The target is a DUF1844 domain-containing protein from Caldimicrobium sp.

Target sequence: MVFFVRARYYFSYAESLLKEVQSGTRPLTPSLALDIFSLGLKAIYALEVAKPEEQKPSLEELVQRVSASVSPGLKRLIFELKEELKGLSSEDIAQKQAIIIEKLSEYLMLIKEELKPIL

Starting nanobody, numbered sequentially along the chain: QVQLAETGGGLVQPGGARTLSCAASESIDSFIFMGWYRQAPGKPRELVAEIARNGETEYGDSLKGRFTISRDNAANTVNLQMNNLAPEDTALYYCNAEKDDSLDFDYYWGQGTQVTVSS

Folding the sequences together gives this model.
């Protein structure tokens, strides 16, 4: 059993959040960047879980599980984003905002390609 | 902490119907997903039905048509209408909800309500 509705919902929510950041209606914060990253991972994860989890997976578990099943380009970007967002301060976000937004945009585009059969 | 309370379980004759209700300790609109899972003795827990905040629904294999999930905002419940019940539907039915808290996506589980279809 795969969670098609969950996969679509997580992805569309991540897209919505990134669009709010890109339009300037919502400031990019470290927590919001992590939320967008996590939602993209959860979208792919929802297609791979054969049964419900009693507890939510940690970010580390999501990264490990999802990176094993996606294209090499997306796999590399997942690990880059994990390292980029690790321990990110509000000051770091201010200095790196454009680069982080660009990486998150590319990330969600690659996630969308993985989800294309169910979109 | 979010609390979920299931009601509506009990003994049912084959071919019968039953409605399960899940009341939440906060507005059901605060959850990105709410749904029903079940577990029969010796079997893994499985999805019965879930409803996303955007109204999309998903059902476990072979359950669509017999089971219907719906949201009752006035009662602040998520309900599962079960029709044409059979002995194989005997299980402990759990309410589940997922809340989008900014840094973490928490899962919440009720204690379950038993539905027993006697042959």
């Amino acid at each position: 059993m795969v969670f098609f509705v969950r996969a679509r919902y997580y992805f569309s929510y991540a897209e919505s959040l990134l669009k709010e950041v890109q339009s300037g209606t919502r400031p990019l914060t470290p927590s919001l960047a992590l939320d967008i990253f996590s939602l993209g991972l959860k979208a792919i994860y929802a297609l791979e879980v054969a049964k419900p989890e009693e507890q939510k997976p940690s970010l580390e578990e999501l990264v490990q599980r999802v990176s094993a099943s996606v294209s090499p380009g997306l796999k590399r970007l997942i690990f880059e984003l994990k390292e980029e967002l690790k321990g990110l301060s509000s000051e770091d976000i201010a200095q790196k905002q454009a680069i982080i937004i660009e990486k998150l945009s590319e990330y969600l585009m690659l996630i969308k390609e993985e989800l294309k059969p169910i979109l | 902490q979010v609390q979920l309370a299931e009601t509506g379980g009990g003994l049912v004759q084959p071919g019968g119907a039953r409605t399960l209700s899940c009341a939440a300790s906060e507005s059901i609109d605060s959850f990105i997903f709410m749904g029903w899972y079940r577990q029969a003795p010796g079997k893994p827990r499985e999805l019965v039905a879930e409803i996303a905040r955007n109204g999309e629904t998903e059902y476990g294999d072979s359950l669509k048509g017999r089971f219907t999930i719906s949201r009752d905002n006035a009662a602040n419940t998520v309900n599962l209408q079960m029709n044409n019940l059979a002995p194989e539907d005997t299980a402990l039915y759990y309410c589940n909800a997922e809340k989008d808290d900014s840094l973490d996506f928490d899962y919440y589980w009720g204690q379950g309500t038993q539905v027993t279809v006697s042959s």

All structures and binding outcomes here are computed predictions, with no measured affinities behind them.

Binder E98 in CDR3 forms salt bridges with target R6 and K42 and hydrogen-bonds to Y10, while binder Y107 rests on target Q55 and K56. What does E98→I + Y107→R do?

The pair is predicted to diminish binding. I98 only grazes target R6, and R107 brings a like charge near it. Removing an acid and adding a base probably both suit this positive patch poorly, though their effects cannot be separated.

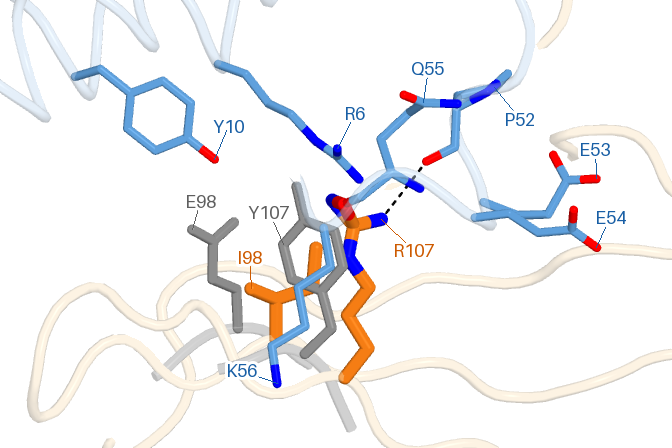
E98→I + Y107→R near target R6, Y10 and K56, with old side chains gray, new ones orange and target residues blue. In every panel, a dashed line is a polar contact in that particular model; only those that persist from model to model count as bonds in the text.

In CDR2, binder E50 lies against target F3 and forms a salt bridge with R6. How does E50→N fare?

It ranks worse. The shorter, neutral N50 scarcely reaches target R6, and binder E58 loses its hold on target F3 and F4. The missing charge pair is the likely cause.

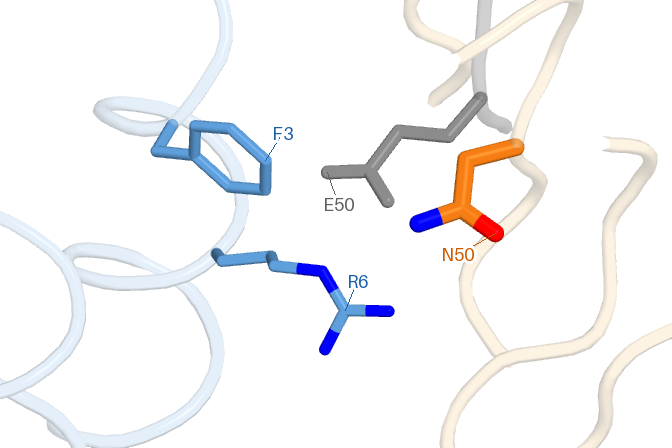
E50→N beside target F3 and R6.

Binder F33 in CDR1 contacts target R6, Y9 and Y10, and binder E58 lies along target F3 to V5, hydrogen-bonding to the backbone of F4 and V5. What follows from F33→Y + E58→D?

The predicted loss is large. No reliable bound arrangement emerges, so there are no new contacts to read. An added hydroxyl may crowd position 33, or the shorter acid may fall short of the target backbone.

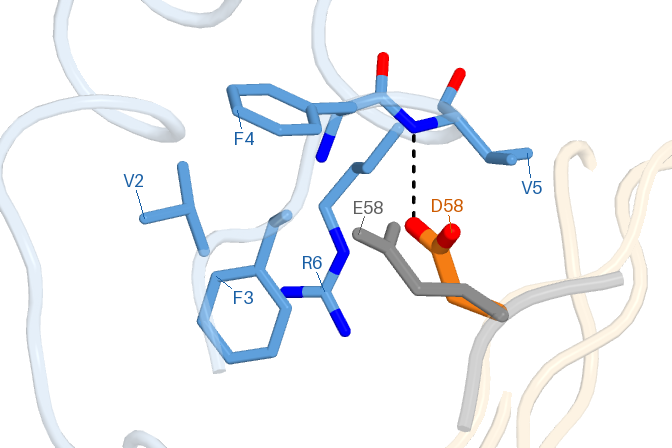
E58→D beside target F3, F4 and V5.

Binder A52 sits against target Y9, and binder R53 hydrogen-bonds to the same tyrosine. Does A52→L + R53→K change the ranking?

The modelled interface deteriorates. L52 touches target V5 as well as Y9, but K53 makes no lasting contact, binder N54 leaves Y9, and binder D100 leaves target Y13. The extra bulk or the lost hydrogen bond may unsettle the fit around these tyrosines.

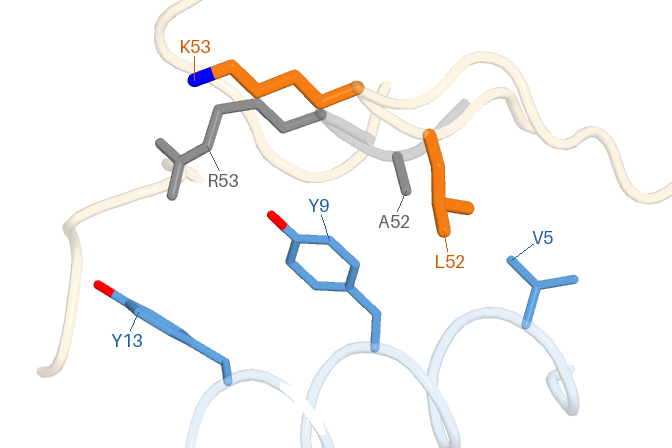
A52→L + R53→K near target V5, Y9 and Y13.

Binder D29 has no persistent target contact, and binder S102 just brushes target S31 and D35. What comes of D29→L + S102→A?

Predicted binding is essentially unchanged, and the starting design remains the parent sequence. L29 stays out of the interface, while A102 settles against target D35. Gains and losses elsewhere, including loss of the salt bridge from binder E98 to target K42, may cancel out.

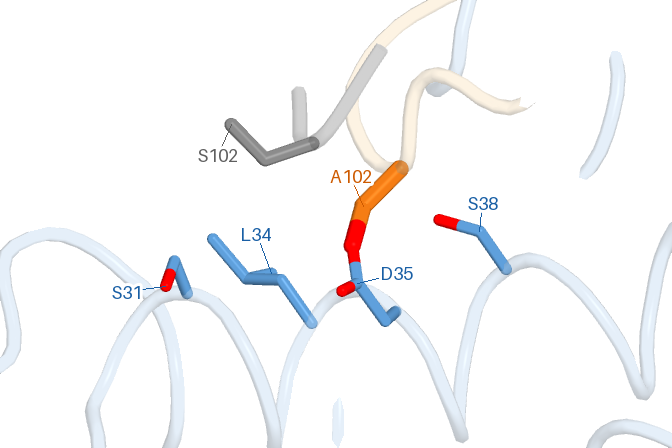
S102→A near target S31 and D35, with the old binder laid onto the new pose.

Next to the lightly engaged S102, binder L103 leans on target S31. What happens with S102→P + L103→V?

Predicted binding is greatly improved, and this becomes the parent sequence. P102 nestles against target Y13, D35 and L39, and its backbone hydrogen-bonds to K42. V103 meets target L34 and S38. Proline's rigid ring and the compact valine plausibly seat CDR3 against these helices, outweighing the salt bridges that binder E98 and D104 lose to target K42 and K56, respectively.

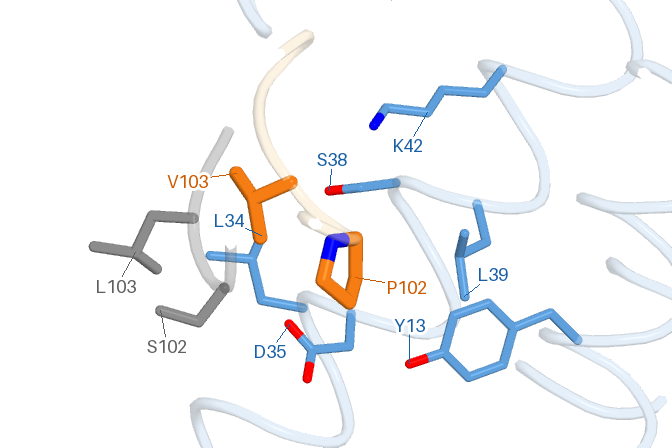
S102→P + L103→V among target Y13, L34, D35, S38, L39 and K42, with the old binder laid onto the new pose.

Binder V103 now rests on target L34 and S38. What is the effect of V103→M?

The result is a predicted loss. M103 keeps only target L34, and binder F105 comes away from target Y45. A long, flexible side chain seems to fit this spot less well than a short, branched one.

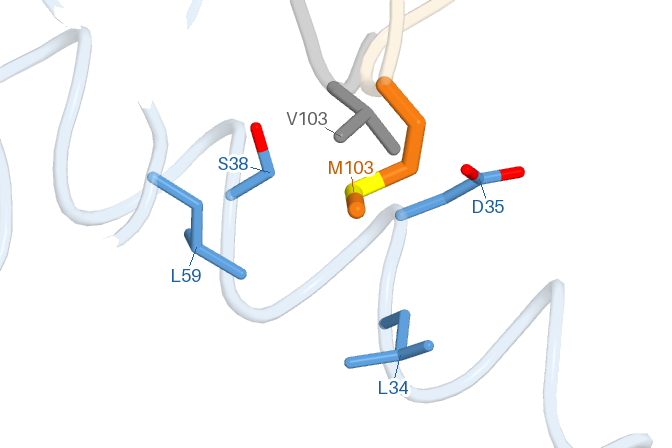
V103→M near target L34, D35 and S38.

Binder E56 touches target V5 and forms a salt bridge with R8, while binder P102 contacts target Y13, D35, L39 and K42. How does E56→D + P102→A compare?

It ranks worse than the parent sequence. D56 keeps target V5 but loses the salt bridge, and A102 keeps its other partners but loses target Y13. Both side chains may simply be too small, and either could account for the drop.

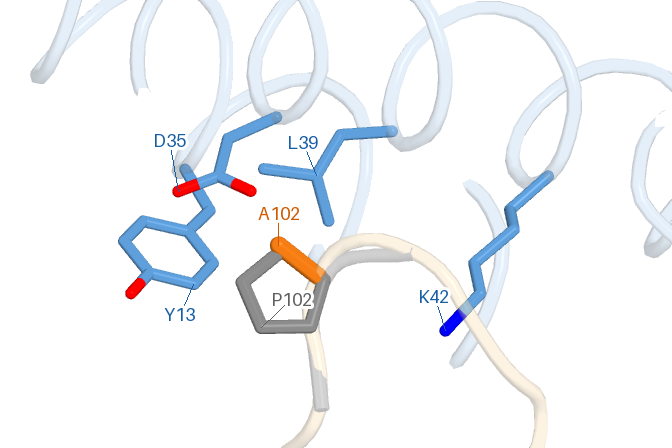
P102→A beside target Y13, D35, L39 and K42.

Binder F33 lies across target R6, Y9 and Y10, and the backbone of binder D104 hydrogen-bonds to target K42. Where does F33→T + D104→E rank?

The modelled interface deteriorates sharply. T33 hydrogen-bonds to target R6 but reaches neither tyrosine, and binder D100 and P102 lose their hydrogen bonds to target Y13 and K42, respectively. Since E104 preserves its backbone bond, the missing aromatic ring is the likelier cause, though it is not tested alone.

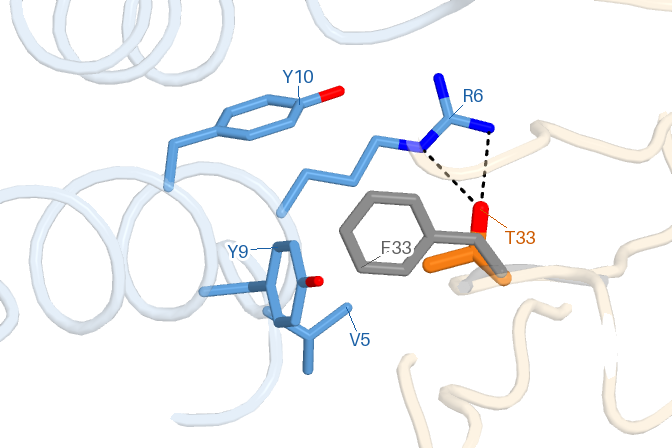
F33→T near target R6, Y9 and Y10.

In the parent sequence, binder N54 only skims target Y9. Does N54→V matter?

Predicted binding is reduced. V54 finds no stable partner, binder D100 shifts from target Y13 to Y9, and binder P102 loses its bond to target K42. So light an original contact hardly explains this, though valine may distort the CDR2 turn.

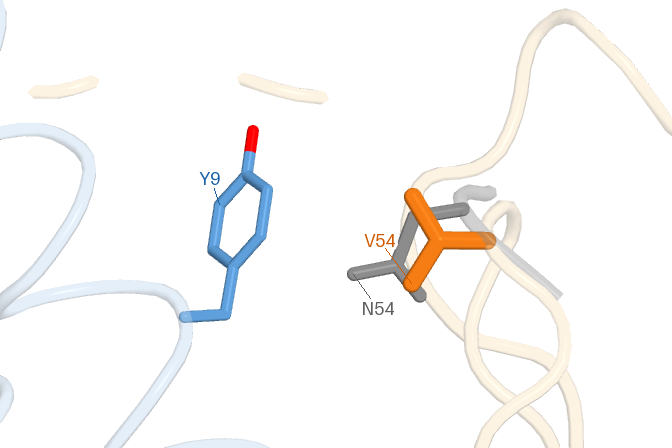
N54→V beside target Y9.

Binder N96 hydrogen-bonds to target R6 and touches P52, while binder D100 lies against target Y13 and hydrogen-bonds to it. What does N96→D + D100→N bring?

These substitutions are predicted to diminish binding. D96 forms a salt bridge with target K51 in place of its old contacts, N100 only grazes target Y9 and Y13, and binder Y107 lets go of target E53. The new charge pair apparently cannot repay these losses.

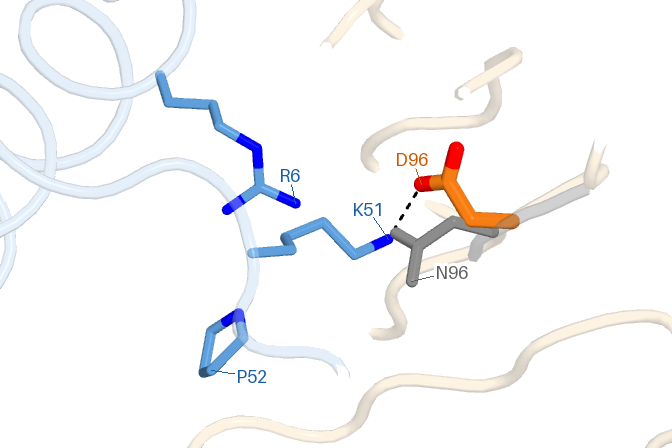
N96→D near target R6, K51 and P52.

Binder T57 makes glancing contact with target V5, and binder D104 holds target K42 through its backbone. What is expected of T57→S + D104→G?

The pair is predicted to boost binding, and both substitutions enter the parent sequence. S57 still just skims target V5, and G104 keeps the bond to K42, which needs no side chain. Binder A52 and W109 gain contact with target Y9 and E53, respectively. Glycine may let the loop relax, but the contacts do not show which substitution helps.

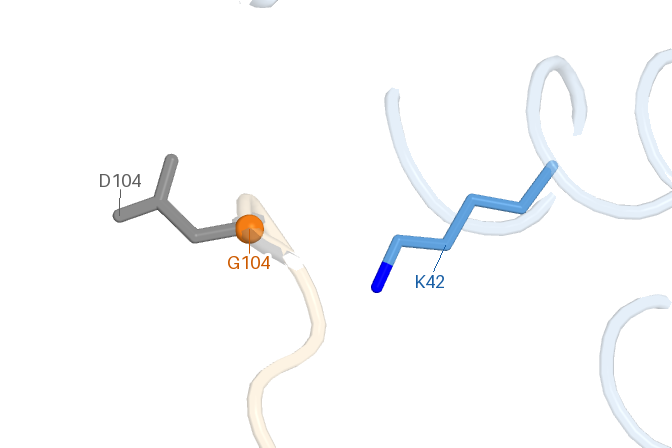
D104→G beside target K42.

Binder D100 still sits against target Y13 and hydrogen-bonds to it. How does the longer acid of D100→E fare?

The design ranks worse. E100 hydrogen-bonds to both target Y9 and Y13, but binder A52, R53 and N54 all lose Y9. The longer side chain appears to compete with CDR2 for that tyrosine.

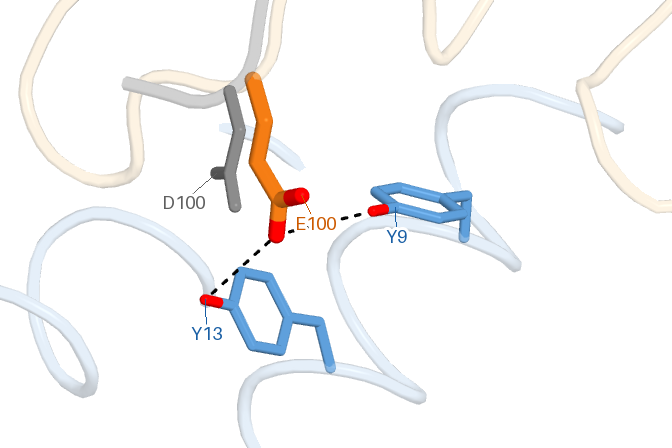
D100→E near target Y9 and Y13.

In the current parent sequence, binder V103 contacts target L34 and D35. What does V103→T do?

The modelled interface improves, and T103 is carried forward. It keeps the same partners, while binder I32 gains target Y10. Threonine retains valine's branched shape, and its hydroxyl may be more comfortable beside the acidic D35, although no new hydrogen bond appears.

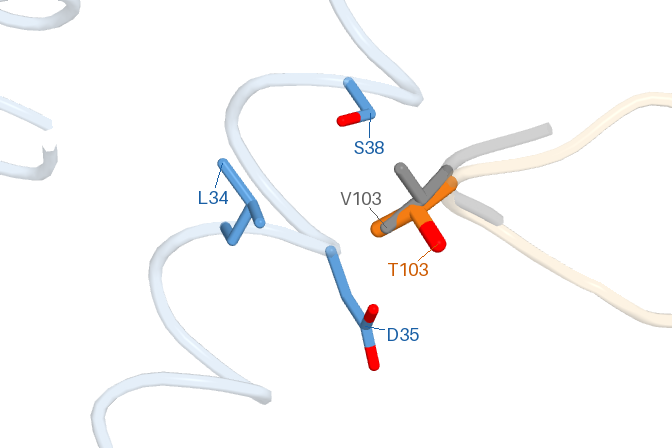
V103→T near target L34, D35 and S38.

Binder F33 covers target R6, Y9 and Y10, and binder T103 rests on target L34 and D35. What is the outcome of F33→V + T103→A?

Predicted binding is much reduced. V33 touches only target R6, A103 hardly reaches target D35 and S38, and binder R45 loses its salt bridge with target E54. Both sites lose packing, and every large drop so far involves replacing F33, which suggests that its ring matters.

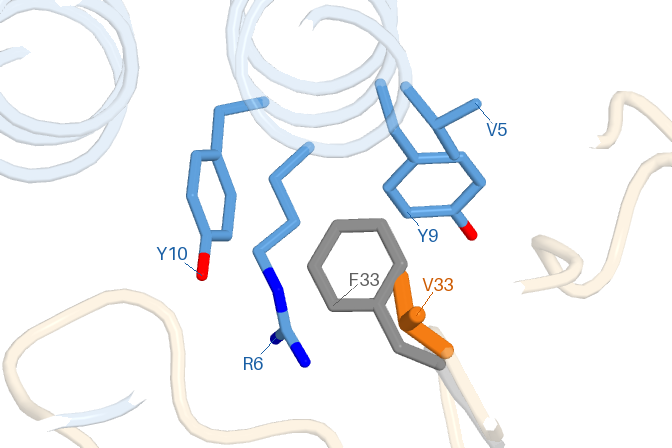
F33→V near target R6, Y9 and Y10.

Binder T103 contacts target L34 and D35, whereas binder D106 has no regular partner. How does T103→V + D106→N rank?

It ranks about level, so the parent sequence stays. V103 touches target L34, D35 and S38, N106 remains unengaged, and the salt bridge from binder R45 to target E54 is lost. Threonine's advantage over valine may therefore be modest, or N106 may offset its removal.

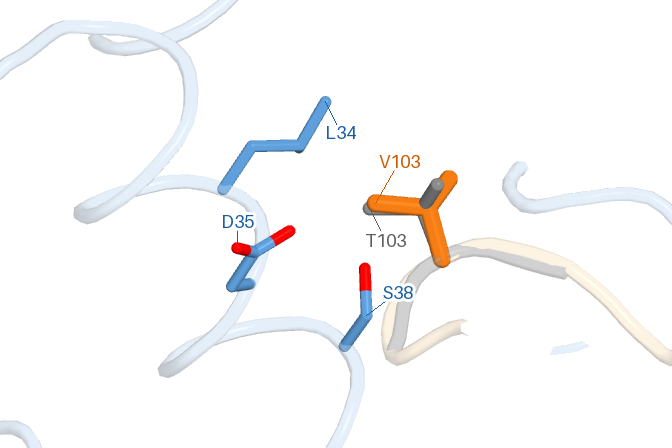
T103→V near target L34, D35 and S38.

The best design carries T57→S + S102→P + L103→T + D104→G and ranks far better than the start, with a confidently predicted interface.

Its sequence is: QVQLAETGGGLVQPGGARTLSCAASESIDSFIFMGWYRQAPGKPRELVAEIARNGESEYGDSLKGRFTISRDNAANTVNLQMNNLAPEDTALYYCNAEKDDPTGFDYYWGQGTQVTVSS

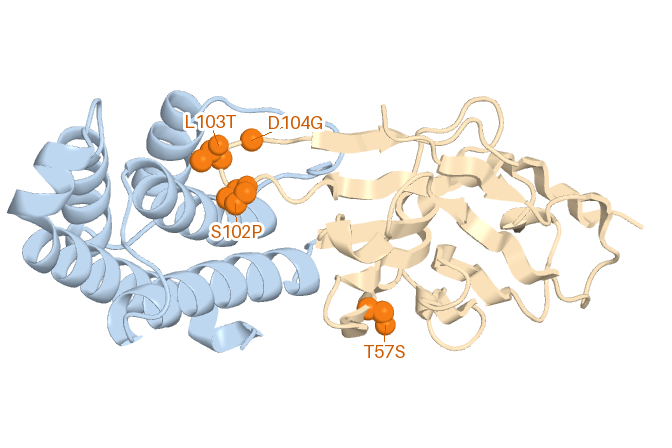
The whole final complex, with the target pale blue, the binder pale orange and side chains that differ from the start as orange spheres.

What does this target want from a binder? The predictions favor phenylalanine at binder position 33, spanning target R6, Y9 and Y10, although every replacement there comes with a second substitution. They favor glutamates at binder 50 and 98 for target R6, at 56 for R8, and at 58 for the backbone of F4 and V5. Binder A52, R53 and N54 gather around target Y9, with the shorter acid D100 holding target Y13.

Along CDR3, the preferred pattern is proline at 102 against target Y13, D35 and L39, a small branched residue at 103 against L34 and D35, and glycine at 104, with the loop's backbone bonding to target K42. Binder F105, Y107, W109, Y37 and R45 cover the target's loop from P52 to P57, though of these only Y107 is varied.

The predictions argue against shortening or neutralizing those glutamates, adding positive charge near target R6, replacing binder F33 or N54, and placing long side chains at binder 100 or 103. A new contact is not expected to help if it displaces ones already in place.